A binder for this site on an AsnC-family transcriptional regulator from Limimaricola has to meet several kinds of chemistry at once. A target helix sets small nonpolar side chains beside an aromatic ring and an acid, while the neighbouring loop and strands expose further charges and backbone groups. The problem is to cover the nonpolar surface without stranding polar groups that would otherwise bond to water.

Target sequence: MSLPLFVQIRCKPGTTYKVADAIALKEIHSELYSTSGAFDLMVKIYVPEGEDIGMYLNEHLMGIEGIERTLTTQTFRVF

Starting design, an 88-residue minibinder: MEELRRLYRELDLESPREIAEFSRKVLRRLVELYKENGGEFPSNEARFLLFEIQSLKSQAEHEPPEYVREHVSRALREFMKRFERVYG

Structure prediction before any mutation:
Amino acid sequence: MSLPLFVQIRCKPGTTYKVADAIALKEIHSELYSTSGAFDLMVKIYVPEGEDIGMYLNEHLMGIEGIERTLTTQTFRVF
Amino acid sequence: MEELRRLYRELDLESPREIAEFSRKVLRRLVELYKENGGEFPSNEARFLLFEIQSLKSQAEHEPPEYVREHVSRALREFMKRFERVYG
């Protein structure tokens, strides 16, 4: 059973929907939320087994126009 | 749309694998419709259908089978009602 990771995304002003659209079109999210606070989006992602997490995110997420910064939280156990 | 309707009627909602495969076909169709519409969604409702079907596909692929059978299958049935309303 694979474990998800969570990515919080801060978007440039006015770009949140465009970023969300791009995420959906790359077919990478398991859950995608808009959020309040320091970040604008929260994404739950299952990285394919054996893939480097950083390279996977760089390939599929970091190239999206409108992203200012991200914070990735890796998980280790489901309770 | 008739192809997807037929596939949905034949879908085994007890099978996470079949749910995932069907969801992928709907996702591909929604991406096609987005591209055919000049890279725009016709409404926010249409945008959210794309977000939702990708999520349902991923959940069917990765979540425990009993969760898929109980929760993802229900969400897919509700999704299909909205999908028909928007694009039907």

The binder makes most of its contacts through its third helix, with others from its second helix and loops. All structures and binding effects described here come from computation, not experiment. Each trial modifies the working design, the best one so far, and is compared with it. Every change is in the binder.

## Trial 1: position 51

The change p.Phe51Asp removes a ring on the third helix that lies against target Ala20, Asp21 and Ala24; the residue also has a backbone hydrogen bond with target His29. Predicted binding is weaker, and the starting design stays. The variant cannot be placed reliably on the target. Aspartate probably covers the alanines poorly while bringing negative charge close to Asp21.

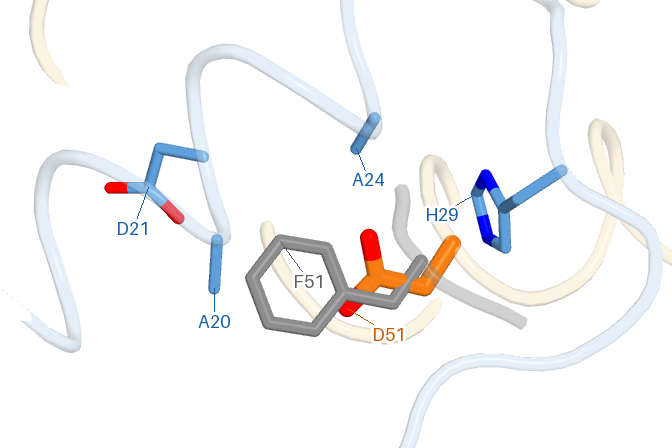
The change p.Phe51Asp near target Ala20, Asp21, Ala24 and His29, with the old side chain gray, the new one orange and target residues blue. Only one of the repeated predictions is pictured each time, with dashes for its possible hydrogen bonds; some don't hold up in repeat predictions, and the text doesn't count them.

## Trial 2: positions 51 and 58

In p.Phe51Tyr/p.Ser58Met, the same ring acquires a hydroxyl, and a serine that touches and hydrogen-bonds to target Ser30 becomes methionine. Predicted binding is much stronger, and both changes enter the working design.

Tyr51 keeps the phenylalanine's contacts, reaches target Leu32, and hydrogen-bonds to the side chain and backbone of target Asp21. Met58 touches Ser30 without the hydrogen bond. Elsewhere, binder Lys57 gains a salt bridge with target Glu27, and binder Leu50 loses touch with target Leu25. Tyrosine plausibly suits this mixed patch by covering the alanines while offering the acid a donor, although the trial does not separate the two changes.

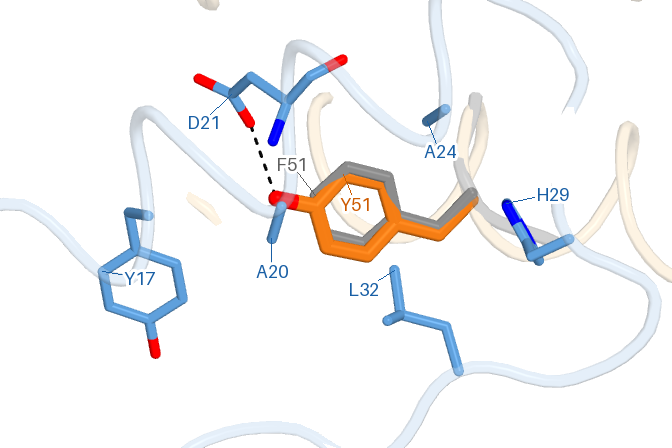
The change p.Phe51Tyr among target Tyr17, Ala20, Asp21, Ala24, His29 and Leu32.

## Trial 3: positions 48 and 57

The pair p.Phe48Tyr/p.Lys57Leu alters a ring resting against target Tyr17 and the lysine paired with target Glu27. Binding is predicted to be much weaker, so neither change is kept. No dependable bound arrangement emerges. Leucine cannot form the salt bridge, and the added hydroxyl may lack a partner; either could be responsible.

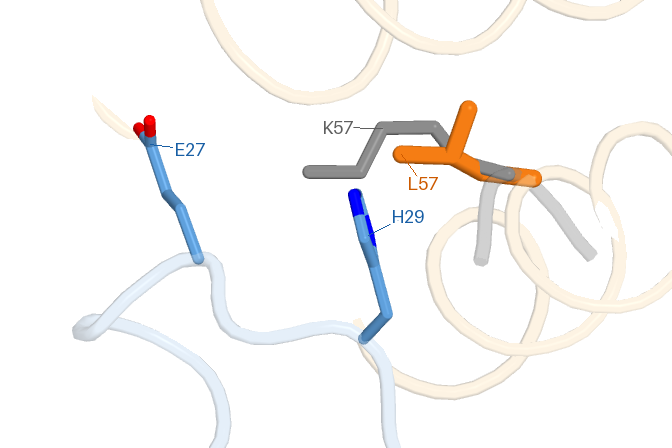
The change p.Lys57Leu beside target Glu27 and His29.

## Trial 4: positions 48 and 62

With p.Phe48Gln/p.His62Leu, two rings are replaced. Phe48 contacts target Tyr17, while His62 lies against target Tyr46 and hydrogen-bonds to target Ser2. The variant has much weaker predicted binding and is set aside. Its position on the target is uncertain. Both target tyrosines lose an aromatic neighbour, and leucine has no side-chain group to bond with Ser2, so the loss may be shared.

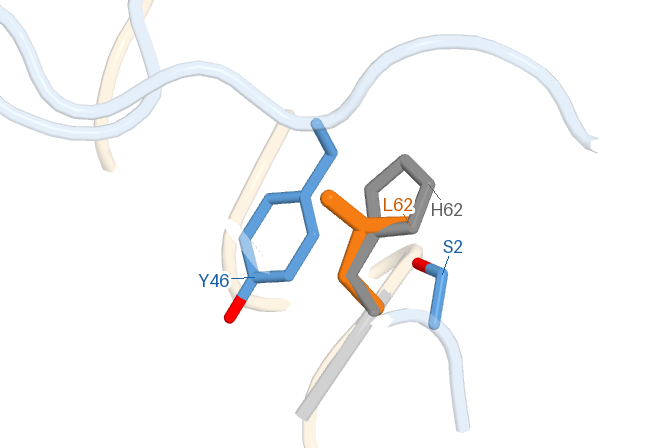
The change p.His62Leu near target Ser2 and Tyr46, with the variant superimposed on the earlier design's pose.

## Trial 5: positions 27 and 54

Both residues in p.Leu27Ala/p.Gln54Glu face the same target loop. Binder Leu27, on the second helix, touches target Glu27. Gln54 lies against target Glu27 and His29 and hydrogen-bonds to their backbone. Predicted binding comes out far weaker, and the working design stands.

Ala27 makes no lasting contact. Glu54 still touches both loop residues, but loses the backbone bonds and puts its charge near Glu27. Binder Met58 picks up contact with His29. Glutamate has nearly the shape of glutamine but lacks its amide donor, so lost bonding and repulsion probably contribute, alongside the shortening at position 27.

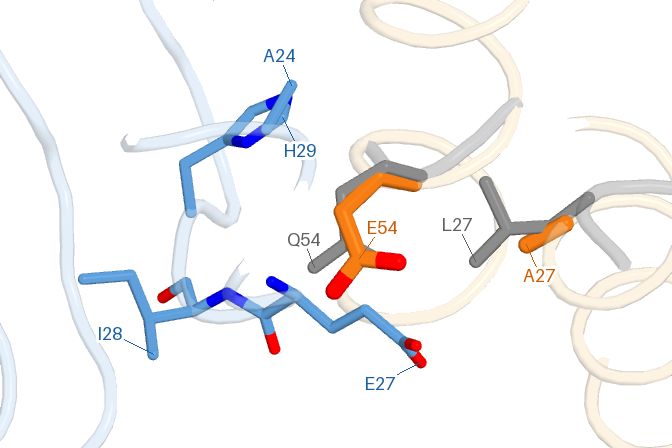
The changes p.Leu27Ala/p.Gln54Glu near target Ala24, Glu27, Ile28 and His29.

## Trial 6: positions 51 and 57

The changes p.Tyr51Trp/p.Lys57His enlarge the ring over target Ala20, Asp21, Ala24 and Leu32 and replace the lysine that pairs with target Glu27. The result is much weaker predicted binding, and both are dropped.

Trp51 still hydrogen-bonds to target Asp21 and His29, but now rests against Tyr17 and Ala20, giving up Ala24, Leu32 and the Asp21 backbone. His57 has no persistent partner. New contacts from binder Met58 to target His29 and binder Gln59 to the target Ser30 backbone do not compensate. The larger ring seems to fit differently, and the shorter, mostly neutral histidine is probably a poor stand-in for lysine.

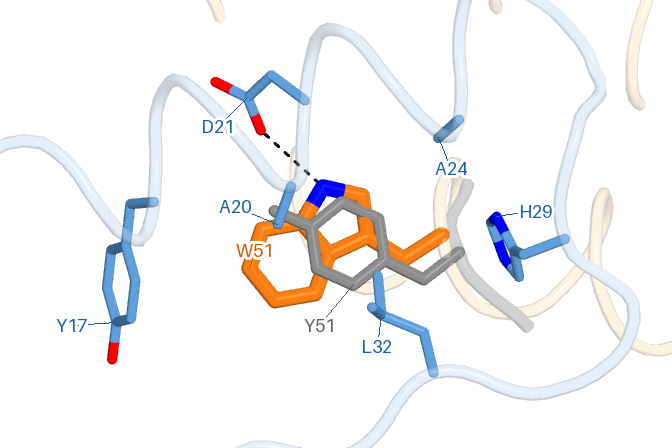
The change p.Tyr51Trp among target Tyr17, Ala20, Asp21, Ala24, His29 and Leu32.

## Trial 7: position 55

A methyl group is added by p.Ser55Thr, where serine hydrogen-bonds to the backbone of target Ser30. Predicted binding is weaker, and serine remains. Thr55 keeps that bond, lies against Ser30 and adds a bond to target His29, while binder Leu50 regains target Leu25. These contacts do not explain the loss. Threonine's branched side chain is less favorable in a helix, which is one possible cost.

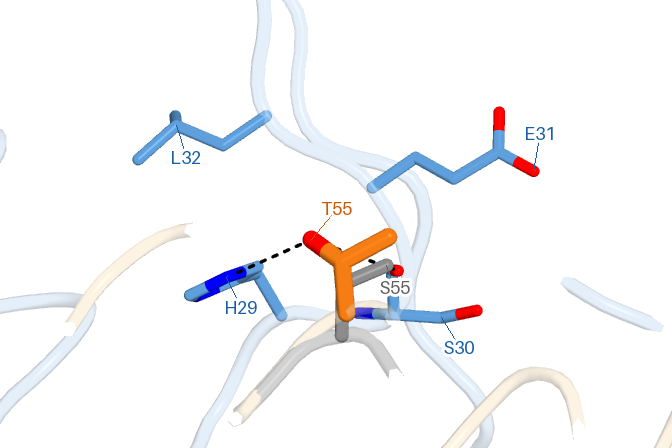
The change p.Ser55Thr beside target His29, Ser30, Glu31 and Leu32.

## Trial 8: positions 47 and 57

Two positive charges go in p.Arg47Val/p.Lys57Leu. Arg47 lies along target Tyr17 and Asp21 and forms a salt bridge with the latter; Lys57 pairs with target Glu27. Predicted binding becomes far weaker, and the working design keeps both charges. The model finds no trustworthy placement. Nonpolar side chains cannot pair with either acid, a likely explanation that leaves each change's share unknown.

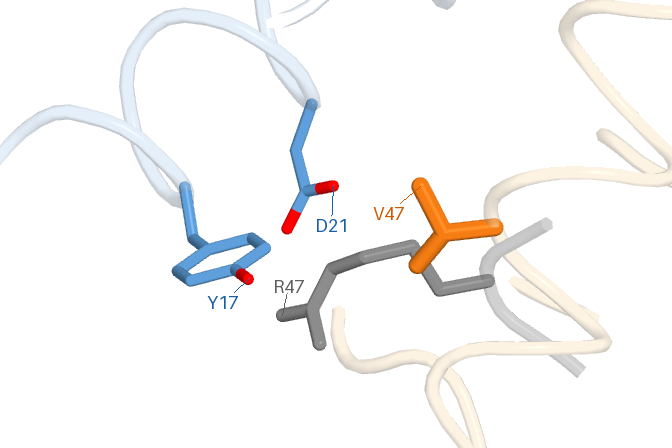
The change p.Arg47Val near target Tyr17 and Asp21.

## Trial 9: position 47

On its own, p.Arg47Asn puts a short, neutral amide in place of the arginine that contacts target Tyr17 and Asp21. Here predicted binding is much weaker, and arginine stays. The complex is too uncertain to assign new contacts, but this trial isolates the position. Polarity alone appears insufficient: arginine probably supplies both the reach to lie along Tyr17 and the charge to pair with Asp21.

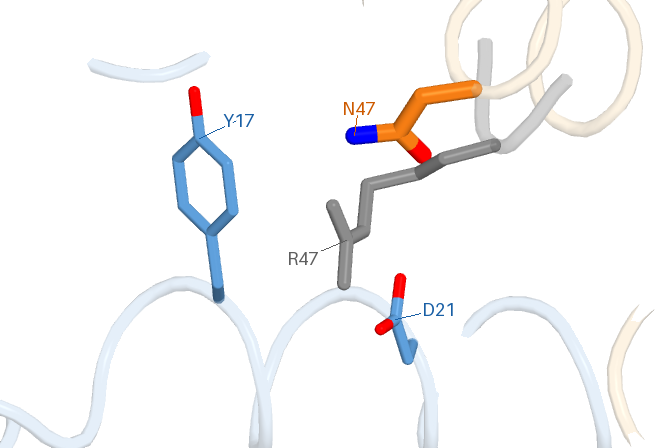
The change p.Arg47Asn near target Tyr17 and Asp21.

## Trial 10: positions 41 and 63

Two binder loop residues are altered in p.Phe41Met/p.Glu63Lys. Phe41 touches target Asp21, while Glu63 forms a salt bridge with target Lys44 and a hydrogen bond with target Tyr46. The prediction is for much weaker binding, and the pair is discarded. No bound geometry is well supported. Reversing the charge near Lys44 could turn attraction into repulsion, and flexible methionine may replace the ring poorly.

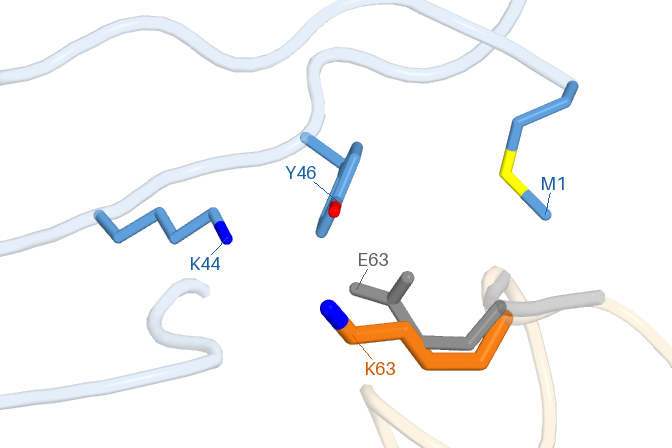
The change p.Glu63Lys near target Met1, Lys44 and Tyr46.

## Trial 11: positions 41 and 64

In p.Phe41Trp/p.Pro64Leu, the ring touching target Asp21 grows, and a loop proline touching target Met1 becomes leucine. Far weaker binding is predicted, leaving the working design unchanged. Trp41 keeps its contact and adds a hydrogen bond to Asp21, Leu64 still meets Met1, and binder Leu50 regains target Leu25. Nothing in these contacts accounts for the result. The extra bulk, or the loss of proline's restraint on the loop, might matter.

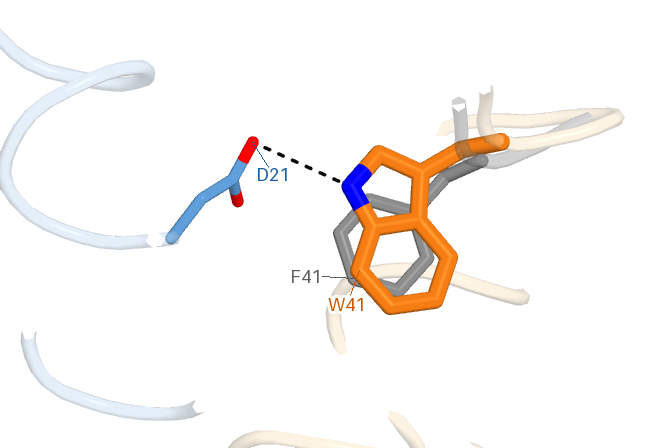
The change p.Phe41Trp beside target Asp21.

## Trial 12: position 63

The single change p.Glu63Ser removes the carboxylate that engages target Lys44 and Tyr46. Predicted binding is much weaker, so glutamate is retained. Ser63 holds no regular contact with the target, although binder Met58 now touches Tyr46. Serine is probably too short to reach either partner, and it has no charge to offer the lysine. A loop residue at the edge of an interface can evidently matter a great deal to the prediction.

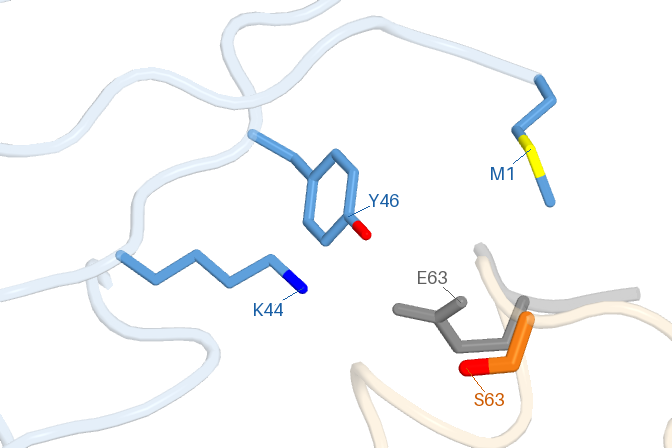
The change p.Glu63Ser near target Met1, Lys44 and Tyr46.

## Trial 13: positions 41 and 54

Arginine replaces two residues in p.Phe41Arg/p.Gln54Arg: the ring beside target Asp21 and the amide bonded to the backbone of target Glu27 and His29. This combination gives far weaker predicted binding and is not adopted. Its docking is unresolved. Although each arginine is placed near a target acid, charge complementarity seems insufficient. The long side chains may fail to reproduce the ring's fit or the amide's bonding geometry.

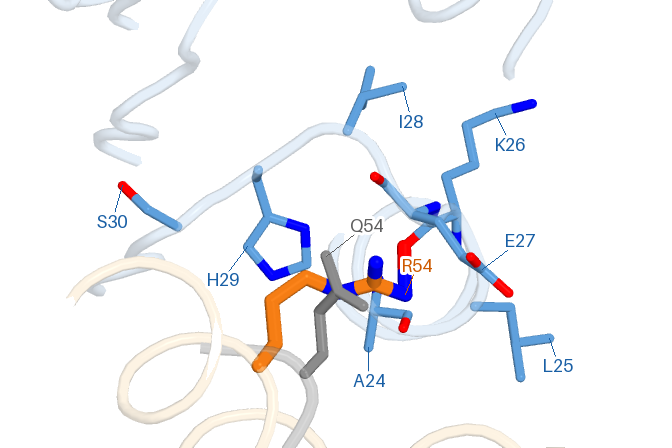
The change p.Gln54Arg beside the target stretch from Ala24 to Ser30, including Glu27 and His29.

## Trial 14: positions 51 and 63

The pair p.Tyr51Arg/p.Glu63Ser replaces the tyrosine that covers target Ala20 and Ala24 and bonds to Asp21, along with the glutamate serving target Lys44 and Tyr46. Predicted binding is much weaker, and neither change carries forward. The model cannot settle on a complex. Arginine may cover the alanines poorly, but p.Glu63Ser alone already causes a large predicted loss, so little can be concluded about Arg51.

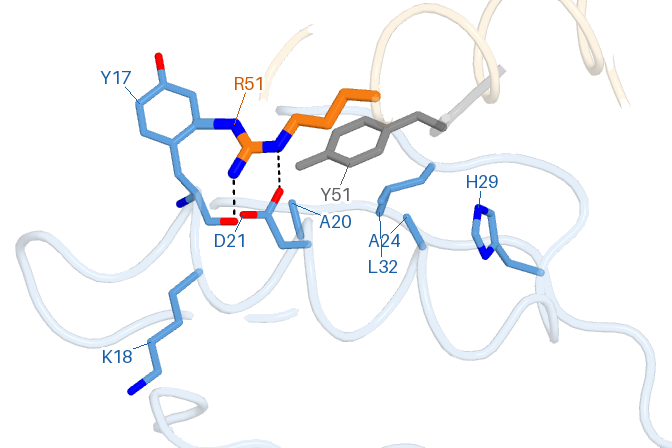
The change p.Tyr51Arg among target Tyr17, Ala20, Asp21, Ala24, His29 and Leu32.

## Trial 15: positions 51 and 64

With p.Tyr51Thr/p.Pro64Phe, a small hydroxyl-bearing residue replaces the ring that spans target Ala20, Asp21, Ala24 and Leu32, and a ring replaces the proline beside target Met1. The variant is passed over, its predicted binding being far weaker. It has no reliable binding orientation. Threonine probably cannot fill tyrosine's space or carry its hydroxyl as far, and the altered loop may add a penalty.

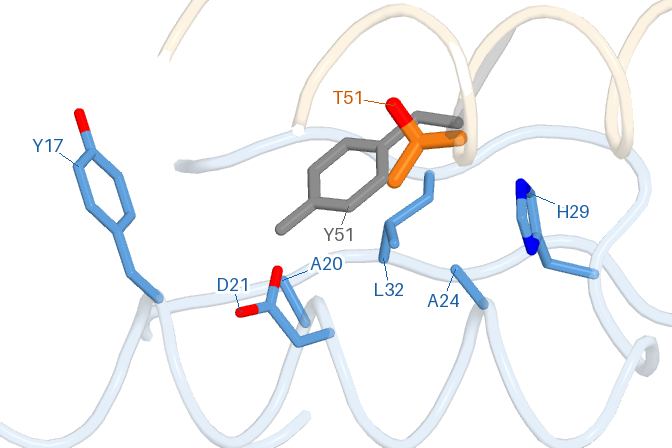
The change p.Tyr51Thr among target Tyr17, Ala20, Asp21, Ala24, His29 and Leu32.

## Trial 16: positions 42 and 58

The changes p.Pro42Lys/p.Met58Ser replace a loop proline with no regular target contact and return the methionine touching target Ser30 to serine. Predicted binding is stronger, and this variant becomes the working design.

Ser58 touches Ser30 and restores the hydrogen bond, while binder Gln59 gains a bond to the Ser30 backbone. Lys42, like the proline, has no stable partner on the target. Small polar groups plausibly suit this strand, though an indirect effect of Lys42 cannot be excluded. Since Met58 proves dispensable, Tyr51 is the likelier source of the gain in trial 2.

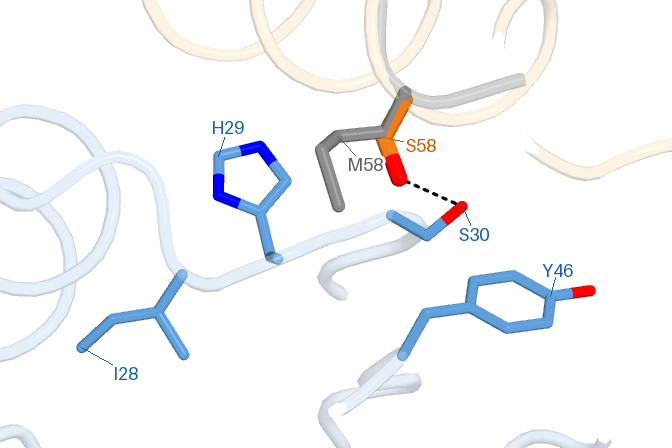
The change p.Met58Ser near target Ile28, His29, Ser30 and Tyr46.

## Trial 17: positions 24 and 41

In p.Arg24Val/p.Phe41Leu, the arginine is a second-helix residue without lasting target contact, and the phenylalanine rests against target Asp21. Predicted binding turns much weaker, and both changes are dropped. Val24 also stays clear of the target, and Leu41 only grazes Asp21. Leucine may lack the ring's reach, while valine could disturb the binder's own helix. Every replacement of Phe41 so far has come with a second change, so the ring's importance remains an inference.

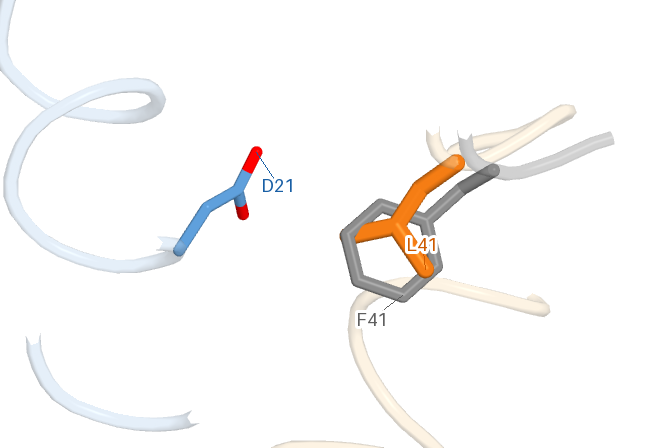
The change p.Phe41Leu beside target Asp21.

## Trial 18: positions 27 and 59

Two side chains are shortened by p.Leu27Val/p.Gln59Asn: the leucine against target Glu27 and the glutamine bonded to the target Ser30 backbone. Much weaker binding is predicted, and the working design holds.

Val27 makes only marginal contact with Glu27, and Asn59 bonds to the Ser30 side chain instead. Binder Gln54 trades its backbone bonds with target Glu27 and His29 for one with target Ala24, and binder Tyr51 loses target Leu32. The shortening appears to unsettle neighbouring contacts, though either change could be the cause.

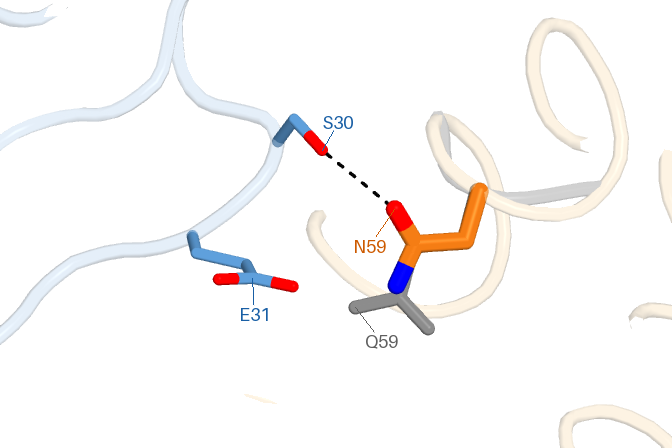
The change p.Gln59Asn beside target Ser30 and Glu31.

## Trial 19: position 27

The change p.Leu27Phe puts an aromatic ring in place of the binder leucine that touches target Glu27. Predicted binding is stronger, and the change is kept. Phe27 meets the same target residue, so no new partner explains the gain. A broader side chain may fill the space beside Glu27 more fully. That reading fits the reduced contact of alanine and valine here, although both came with other changes.

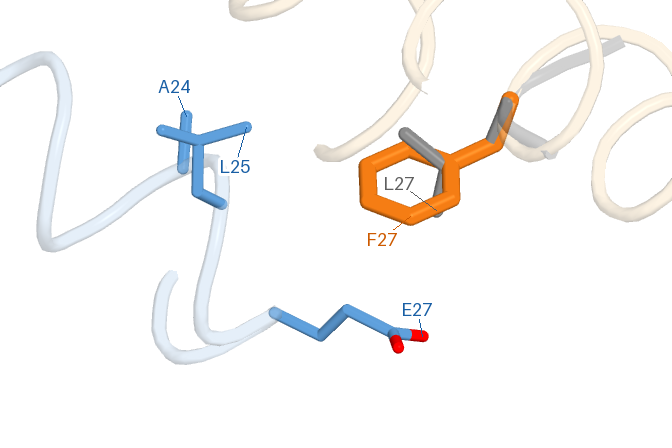
The change p.Leu27Phe near target Ala24, Leu25 and Glu27.

## The resulting design

The best design overall is that of trial 19, which differs from the start by p.Leu27Phe/p.Pro42Lys/p.Phe51Tyr. Its predicted binding is much stronger than the starting design's, and its interface is modelled with confidence.

Final sequence: MEELRRLYRELDLESPREIAEFSRKVFRRLVELYKENGGEFKSNEARFLLYEIQSLKSQAEHEPPEYVREHVSRALREFMKRFERVYG

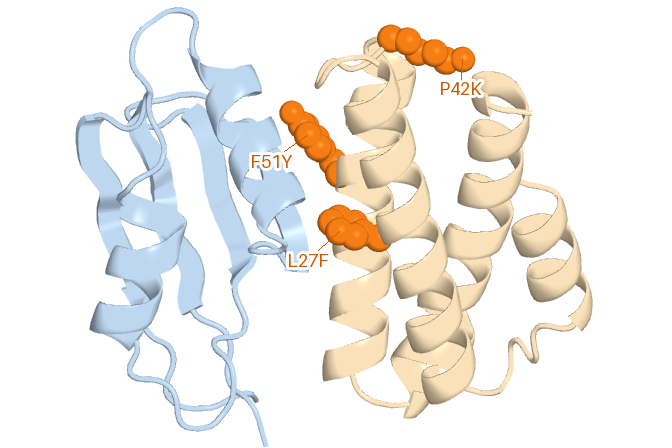
The whole final complex, with the target pale blue, the binder pale orange and side chains that differ from the start shown as orange spheres.

## What this target wants from a binder

At the target helix, the predictions favor tyrosine at binder position 51, covering Ala20, Ala24 and Leu32 while hydrogen-bonding to Asp21. They favor the long, positive Arg47 beside target Tyr17 and Asp21. Binder Phe41, Phe48, Tyr34 and Leu50 complete the cover of this helix, though none was tested alone.

Along the target's Glu27 to Ser30 stretch, the favored binder has a large nonpolar residue at 27, a neutral amide at 54 for the backbone, and lysine at 57 for Glu27. Serines at 55 and 58 and glutamine at 59 provide hydrogen bonds around Ser30. Beyond them, binder His62 meets target Tyr46, and the predictions strongly favor keeping Glu63 for target Lys44 and Tyr46, despite its proximity to target Glu31.

The predictions argue against acids at binder positions 51 and 54, short neutral residues at 47 and 63, and threonine at 55. With less certainty, they disfavor shrinking position 27, enlarging the ring at 51, or replacing Phe41, Lys57 or Pro64. An extra hydrogen bond does not by itself secure stronger predicted binding: the favored changes add to the fit while preserving the salt bridges and backbone bonds already in place.